Fitting an antibody to a MoaD/ThiS family protein

The surface this antibody covers is a largely helical patch, with adjoining strand and loop segments, on a MoaD/ThiS family protein from Nitrosopumilus sp. It mixes charged, polar and hydrophobic side chains.

The target sequence is: MSSQIHITALYFASAKDATGRRKESIKLPEGTTIRELLLKITSIHPRITNILNTMQISVNYKVVVVDTILKEADEVALLPPVSGG

The binder, an antibody Fv, starts as: VH: QVQLVQSGAEVKKPGASVKVSCRASGYTFDKDIFSWVRQAPGQGLEWMGWIIARYDAEDYSQKLQGRVTMTTDTSTNTVYMELRTLQSDDTAVYYCARTNLSDLPFPGYVSETVWGQGTTVTVSS VL: DVVMTQSPLSLPVTLGQPASISCRSSQSLLDQYGNNLLNWFQQGPGQSPRRLIYKVSNRDSGVPDRFSGSGSGTDFTLKISRVEAEDVGVYYCMQSLYVRSTFGGGTKVEIK

Backbone model:
Amino acid sequence: MSSQIHITALYFASAKDATGRRKESIKLPEGTTIRELLLKITSIHPRITNILNTMQISVNYKVVVVDTILKEADEVALLPPVSGG
Amino acid sequence: QVQLVQSGAEVKKPGASVKVSCRASGYTFDKDIFSWVRQAPGQGLEWMGWIIARYDAEDYSQKLQGRVTMTTDTSTNTVYMELRTLQSDDTAVYYCARTNLSDLPFPGYVSETVWGQGTTVTVSS
Amino acid sequence: DVVMTQSPLSLPVTLGQPASISCRSSQSLLDQYGNNLLNWFQQGPGQSPRRLIYKVSNRDSGVPDRFSGSGSGTDFTLKISRVEAEDVGVYYCMQSLYVRSTFGGGTKVEIK
């Protein structure tokens, strides 16, 4: 039995173009990681598929790794890639 | 240890639908990614789509969008693939396959490690 | 979608001789962690496909060491150092960098 969390996805640059939105609320099971959130986002917005591997991901303004566990009310930003690395 | 067992062969007429089942034996069915891949006689492999029960997430190949629906029944550890409006070029062996989520480097890595035995679907008039 | 192009389409080989199969992708398969997400599958006659190699060069459990993979970016190679009778079948490359995975067209290896 899993309780649900609600996070806000924020879409910038090519992610905004691919989704047609600036932000979106997404409901997920407790314990969901960034990796699984990104899979959910590709299901909602298939056009993001080809650009997702180039985006920088932050949670609450901090760059994170894909195994980062999400918490209720987290803000997850899909940012343009950082030049030079 | 993980095994995927698919439903039996089907013969269909053009315009009909087919629903193929794939029963998984495993302890964490809802966290796995299941893909469907088909192979027409004498042809290569064609990815059809994937589904994950735990996150209520799925995606389909652009070619089949609108004609294919994948669903799950977690109470029976079963994945279903339904293909509608069948034509003769849908004649193929349909495979289900499983990818362990722990093997996924994001973004979007899917590499099937367990395959079902295949289900032959023949569409003929 | 990413297009995967294999060559040759048919590869007749003498037993005990090497075989080499090429795979080219329309887009780089290099992820932001330095991995190239290119896989090789083998399908014997009348059998389901099985994964042979993942991330270019990593053999799955039970895969003989006569199979090796190499390459990066858009160009990848599968080699069989000494072909045995059990190696007959069709070999597919598959990219797994993008969620909508795509297969190459296949290379049929057969004994001449």

Binder residues are marked heavy or light, and all others belong to the target. Numbering runs sequentially along each chain. Nothing here is measured in a lab: structures and outcomes alike are computed predictions. In each trial, a script makes substitutions in the running best.

How does heavy Y55R/A57T/L104V fare against the starting design? Heavy Y55 rests on P29, T32 and E36, with hydrogen bonds to E36 and K40. Heavy A57 lies against K40, and heavy L104 makes a backbone hydrogen bond to R35. The variant is predicted to fare far worse and is dropped. No reliable bound arrangement emerges, so there are no contacts to show which substitution is responsible.

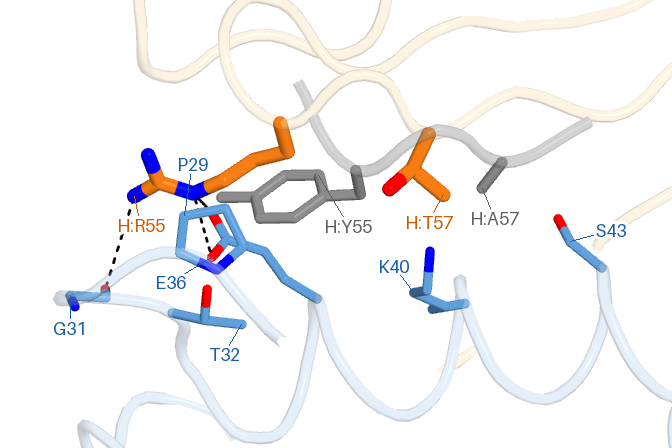
Heavy Y55R/A57T near P29, E36 and K40, with old side chains gray, new ones orange and target residues blue. In every panel, a dashed line is a polar contact in that particular model; a bond that most other predictions lack is treated as absent in the text.

Would heavy A57L/D59W with light V99Y strengthen the grip? Heavy A57 touches K40, heavy D59 grazes P46 and T49, and light V99 sits on T42. No, the predicted grip is far weaker, and the starting design stays. Again the binder cannot be placed with confidence. All three side chains grow, so crowding is a plausible cause.

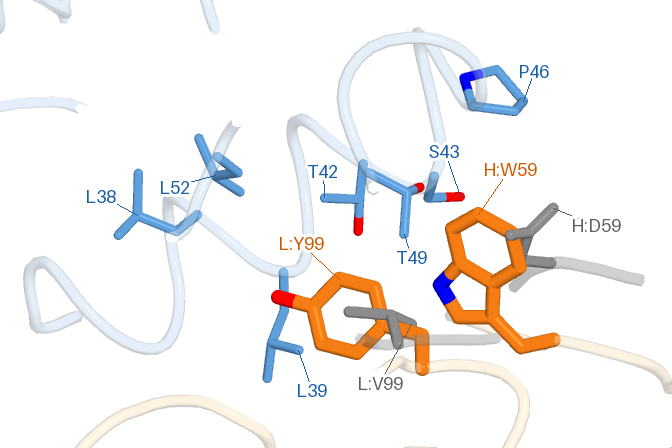
Light V99Y and heavy D59W near T42, P46 and T49.

Does heavy Y55H/P107Y with light Q32R damage binding? Heavy Y55 contacts P29, T32, E36 and K40, heavy P107 leans on L52 and N53, and light Q32 only brushes N53 and M55. It doesn't: predicted binding improves, and this becomes the running best.

Heavy H55 keeps the tyrosine's contacts with a smaller ring. Heavy Y107 adds L38 and a hydrogen bond to the L52 backbone, while light R32 reaches the M55 backbone. Elsewhere, heavy R54 gains a salt bridge with E36, and heavy L104 and heavy P105 gain contacts with R35. The added polar bonds may help, though no substitution can take sole credit.

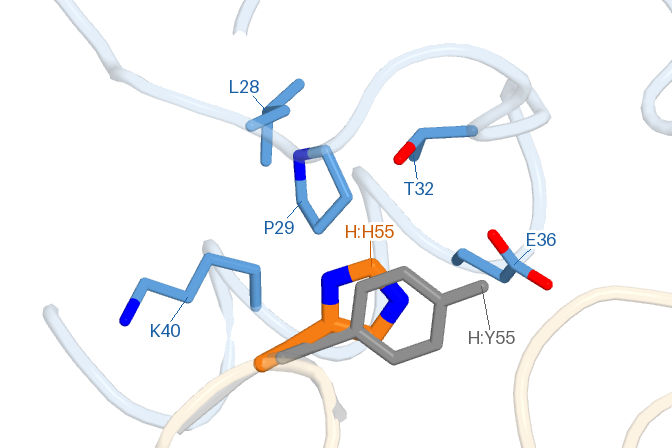
Heavy Y55H beside P29, T32, E36 and K40.

Does heavy H55F/D56E/Y107F raise, lower or preserve binding? Heavy H55 hydrogen-bonds to E36 and K40, heavy D56 has a backbone bond to K40, and heavy Y107 bonds to the L52 backbone. It lowers predicted binding and is set aside. Heavy E56 keeps its bond, and both phenylalanines still lie against the target, but their predecessors' hydrogen bonds are gone. That loss is a likely cause, since a phenyl ring has no polar group to offer.

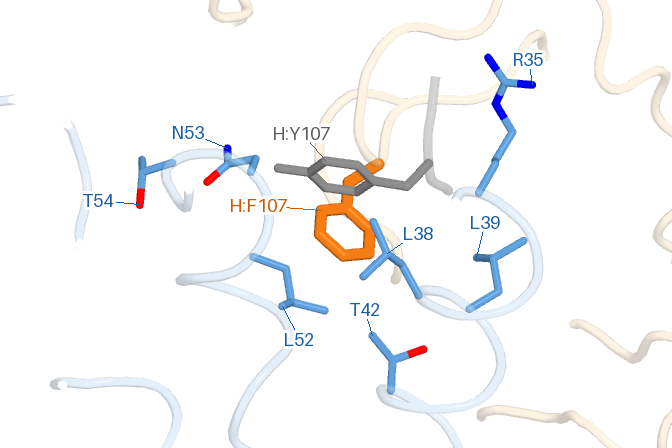
Heavy Y107F among L38, T42, L52 and N53.

What is the expected effect of heavy K31R/I52L? Heavy K31 has no lasting contact with the target, and heavy I52 rests on L39. The pair is expected to enhance binding, and both are carried forward.

Heavy R31 forms a salt bridge with E36 and a hydrogen bond to the G31 backbone. Heavy L52 covers E36 as well as L39, and heavy H55 shifts its hydrogen bond from E36 to T32. Arginine's broad, positive tip can serve an acid and a backbone carbonyl at once, which may explain the gain alongside the leucine's wider packing.

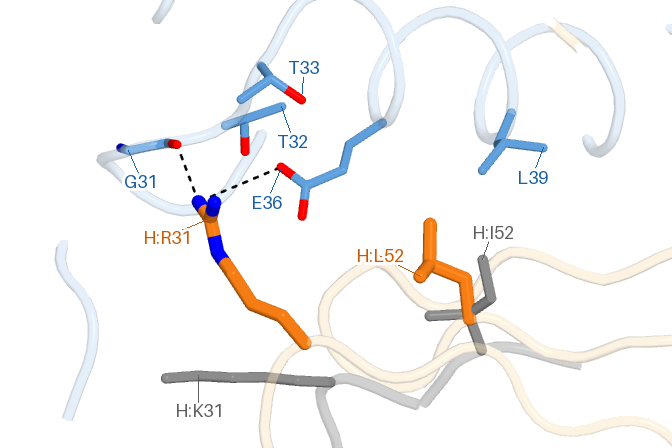
Heavy K31R/I52L near G31, E36 and L39.

What affinity change is expected from heavy H55Y/Y107P, which restores two starting residues? Heavy H55 now bonds to T32 and K40, and heavy Y107 lies against L38, L52 and N53. A decrease is predicted, so the running best stands. Heavy Y55 bonds to E36 instead of T32, and heavy P107 settles against R35, L38 and L39. Although light V99 gains T49, heavy R31 loses its G31 bond and heavy L52 leaves E36. The larger ring at heavy 55 may be disturbing its neighbors.

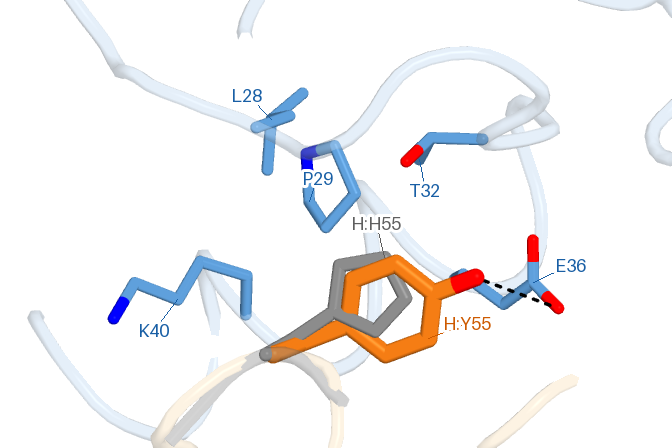
Heavy H55Y beside P29, T32, E36 and K40.

How does heavy R31Y/L101K compare with the running best? Heavy R31 holds G31 and E36, and heavy L101 touches E36 and L39. It fares worse in the prediction and is not kept. Heavy Y31 merely skims E36, while heavy K101 makes its own salt bridge there. A positive charge supplied from another loop apparently cannot make up for the arginine's bonds and the leucine's packing.

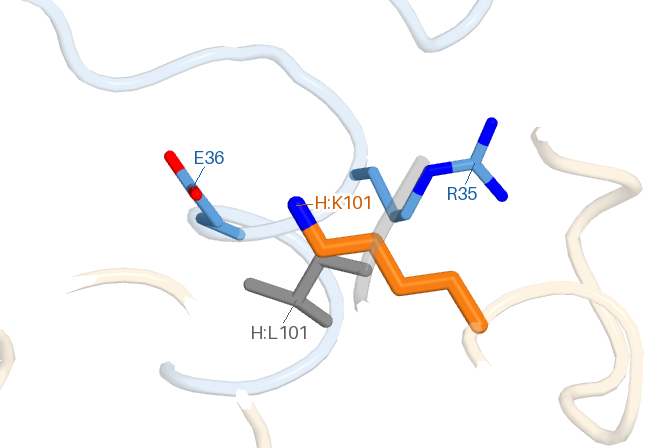
Heavy L101K near R35 and E36, with the old binder laid onto the new pose.

Would heavy R31Y/H55F tighten the hold on the target? Heavy R31 bonds to G31 and E36, and heavy H55 to T32 and K40. No, the modelled hold is far weaker, and the pair is discarded. Heavy Y31 finds no stable contact, heavy F55 touches P29, E36 and K40 without hydrogen bonding, and heavy P105 loses its bond to R35. This patch seems to need polar partners that these rings fail to supply.

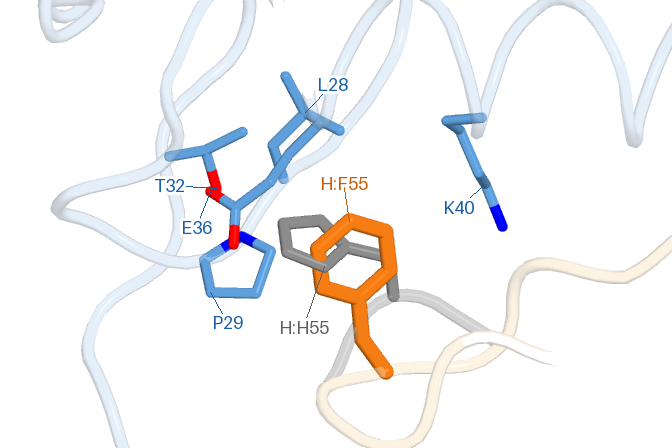
Heavy H55F beside P29, T32, E36 and K40.

Does heavy F106Y with light Y33R harm binding? Heavy F106 sits against L38 and V66, and light Y33 grazes V66. It doesn't: computed binding is about level, and the running best is unchanged. Heavy Y106 only brushes R35 and V66, and light R33 has no consistent partner. Meanwhile heavy Y107 gains a hydrogen bond to the M55 backbone and light R32 one to the T54 backbone, perhaps offsetting the lost packing.

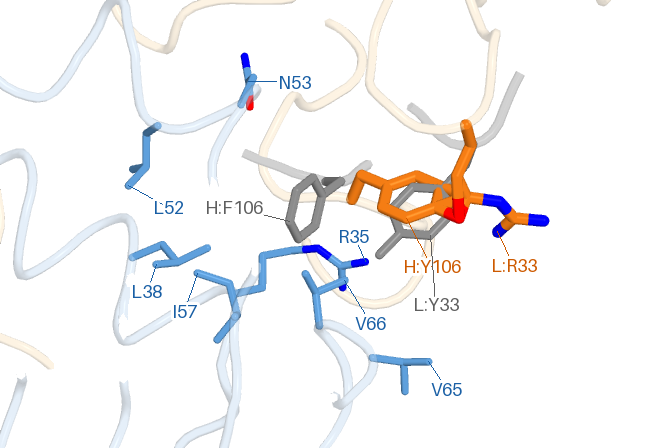
Heavy F106Y and light Y33R near R35, L38 and V66.

Is binding raised, lowered or preserved by heavy A57V/Y107I? Heavy A57 lies against K40, and heavy Y107 against L38, L52 and N53. Predicted binding is sharply lowered, with no dependable placement of the binder, and the pair is dropped. Threonine, leucine and valine at heavy 57 have now each accompanied this result. That suggests there is little room beside K40, although each came with other substitutions.

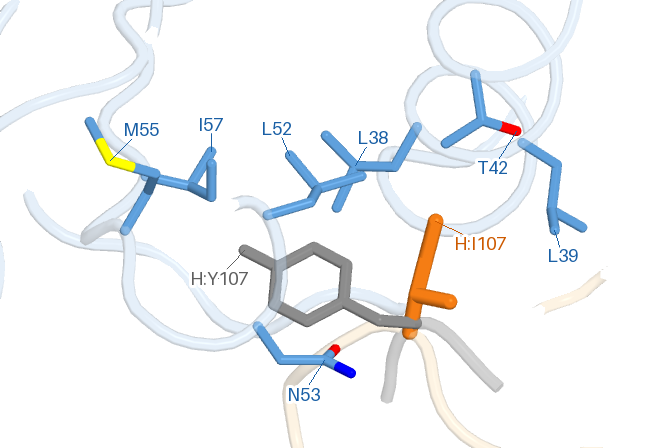
Heavy Y107I among L38, L52 and N53.

What should we expect from heavy D56N/L104G? Heavy D56 makes a backbone hydrogen bond to K40, and heavy L104 makes one to R35 while also resting on it. Essentially no effect on binding is expected, and neither is adopted. Heavy N56 keeps the K40 bond, while heavy G104 hardly meets R35. Neither the acid's charge nor the leucine's bulk appears essential.

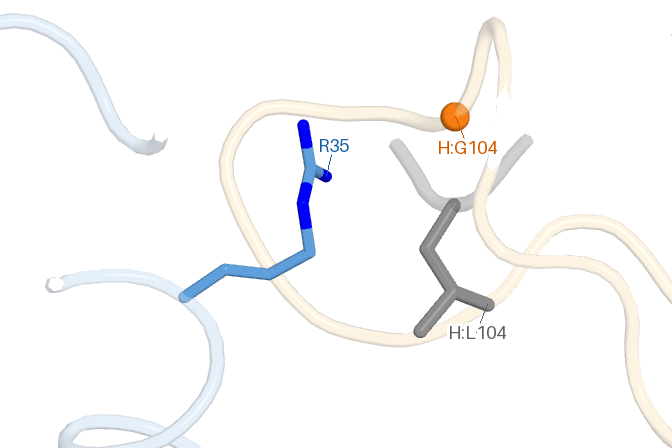
Heavy L104G beside R35, with the old binder laid onto the new pose.

How much is affinity expected to change with heavy L101N and light R100Q? Heavy L101 touches E36 and L39, and light R100 just reaches P46. There is no predicted change to speak of, so the running best stays. Heavy N101 skims R35 and E36, and light Q100 makes no lasting contact. The leucine's packing looks dispensable, which hints that the decline with heavy R31Y/L101K came from losing the arginine or introducing the lysine.

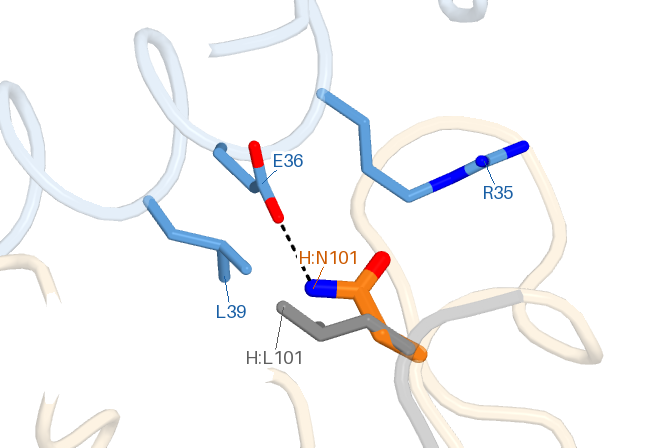
Heavy L101N near R35, E36 and L39.

How does heavy L104Y/Y107E fare against the target? Heavy L104 engages R35, and heavy Y107 covers L38, L52 and N53. It is predicted to fare about as well as the running best, which it does not replace. Both new residues only graze R35, and heavy F106 comes away from L38 and V66. The contacts don't explain why losing so much packing costs so little, but the result argues against tyrosine being essential at heavy 107.

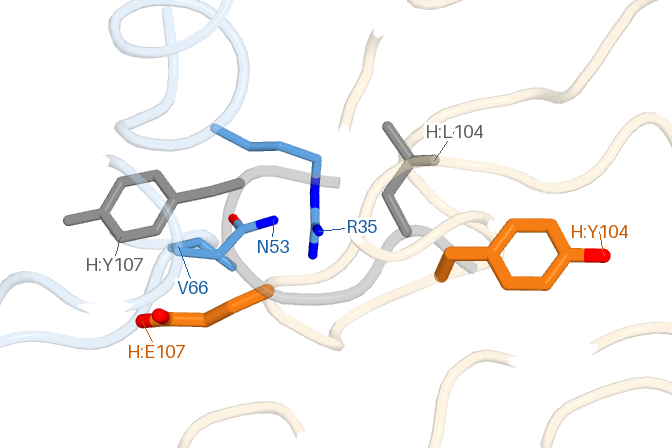
Heavy L104Y/Y107E near R35, N53 and V66, with the old binder laid onto the new pose.

Would heavy E58M with light Y98T give a firmer grip? Heavy E58 has a backbone hydrogen bond to S43, and light Y98 now only brushes N50 and N53. Yes, predicted binding strengthens, and both join the running best.

Heavy M58 keeps the S43 bond and light T98 settles against T49, though heavy P105 loses its bond to R35. The compact threonine may fit this helical surface better than a large ring. Removing the charge at heavy 58 could also contribute.

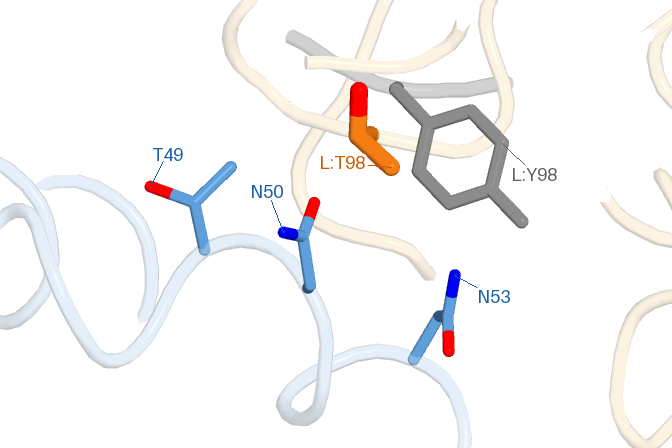
Light Y98T near T49, N50 and N53.

Does heavy R31F/H55P damage binding? Heavy R31 bonds to G31 and E36, while heavy H55 lies on P29, T32 and E36 and bonds to T32 and K40. It does: predicted binding suffers badly, and the pair is rejected. Heavy F31 has no stable contact, and heavy P55 touches L28, P29, T32 and E36 without hydrogen bonds. Heavy L52 also loses E36, and heavy L101 loses L39. Once more, the loss of the polar network is the likely reason.

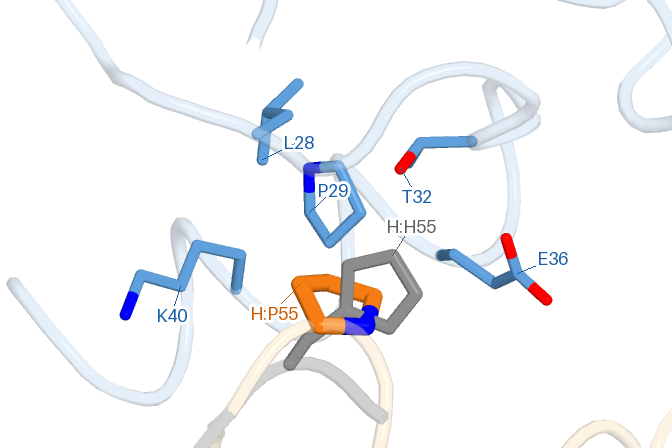
Heavy H55P beside L28, P29, T32 and E36.

What is the expected affinity change for heavy D30G/V110I/E112L, where none of the old residues keeps in contact with the target? Hardly any is predicted, and the running best is retained. The new residues make no steady contact either, which probably explains why even removing two negative charges matters so little.

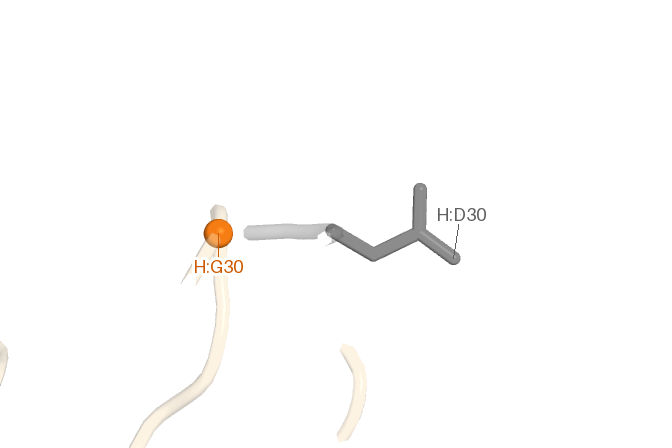
Heavy D30G, with the old binder laid onto the new pose and no target residue near enough to draw.

The overall best design carries heavy K31R/I52L/Y55H/E58M/P107Y and light Q32R/Y98T. It is predicted to bind far better than the start, with moderate confidence in the modelled interface.

Its sequence is: VH: QVQLVQSGAEVKKPGASVKVSCRASGYTFDRDIFSWVRQAPGQGLEWMGWILARHDAMDYSQKLQGRVTMTTDTSTNTVYMELRTLQSDDTAVYYCARTNLSDLPFYGYVSETVWGQGTTVTVSS VL: DVVMTQSPLSLPVTLGQPASISCRSSQSLLDRYGNNLLNWFQQGPGQSPRRLIYKVSNRDSGVPDRFSGSGSGTDFTLKISRVEAEDVGVYYCMQSLTVRSTFGGGTKVEIK

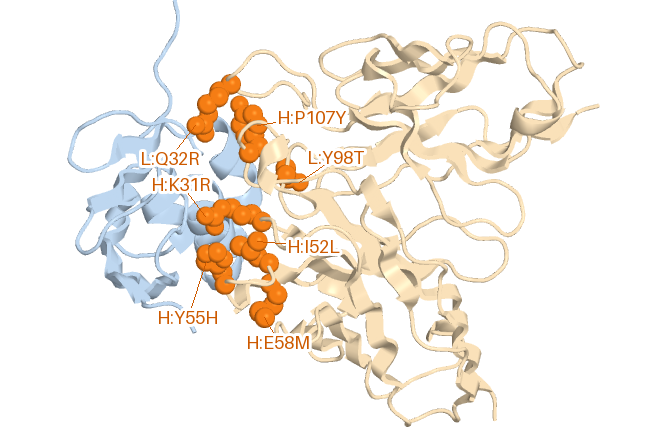
The whole final complex, with the target pale blue, the binder pale orange and side chains that differ from the start as orange spheres.

What does this target want from a binder? Substitutions always came in groups, so preferences at single positions are inferences. The predictions most consistently favor polar partners around G31, T32 and E36: arginine at heavy 31 for a salt bridge and a backbone bond, and histidine at heavy 55 for a compact ring that can hydrogen-bond. They also favor leucine at heavy 52, which joins heavy I33 and heavy W50 over hydrophobic L39, and a small alanine at heavy 57 against K40.

Further along the surface, the favored design has a long hydrogen-bond donor, light R32, reaching the backbone of L52, N53 and M55. It places compact light T98 on T49 and uncharged heavy M58 by S43. Heavy Y107 touches N53, but that position tolerates some change, as do heavy 56, 101, 104 and 106. The predictions argue against enlarging heavy 57, putting an aromatic ring at heavy 31, or trading the histidine at heavy 55 for phenylalanine, tyrosine or proline.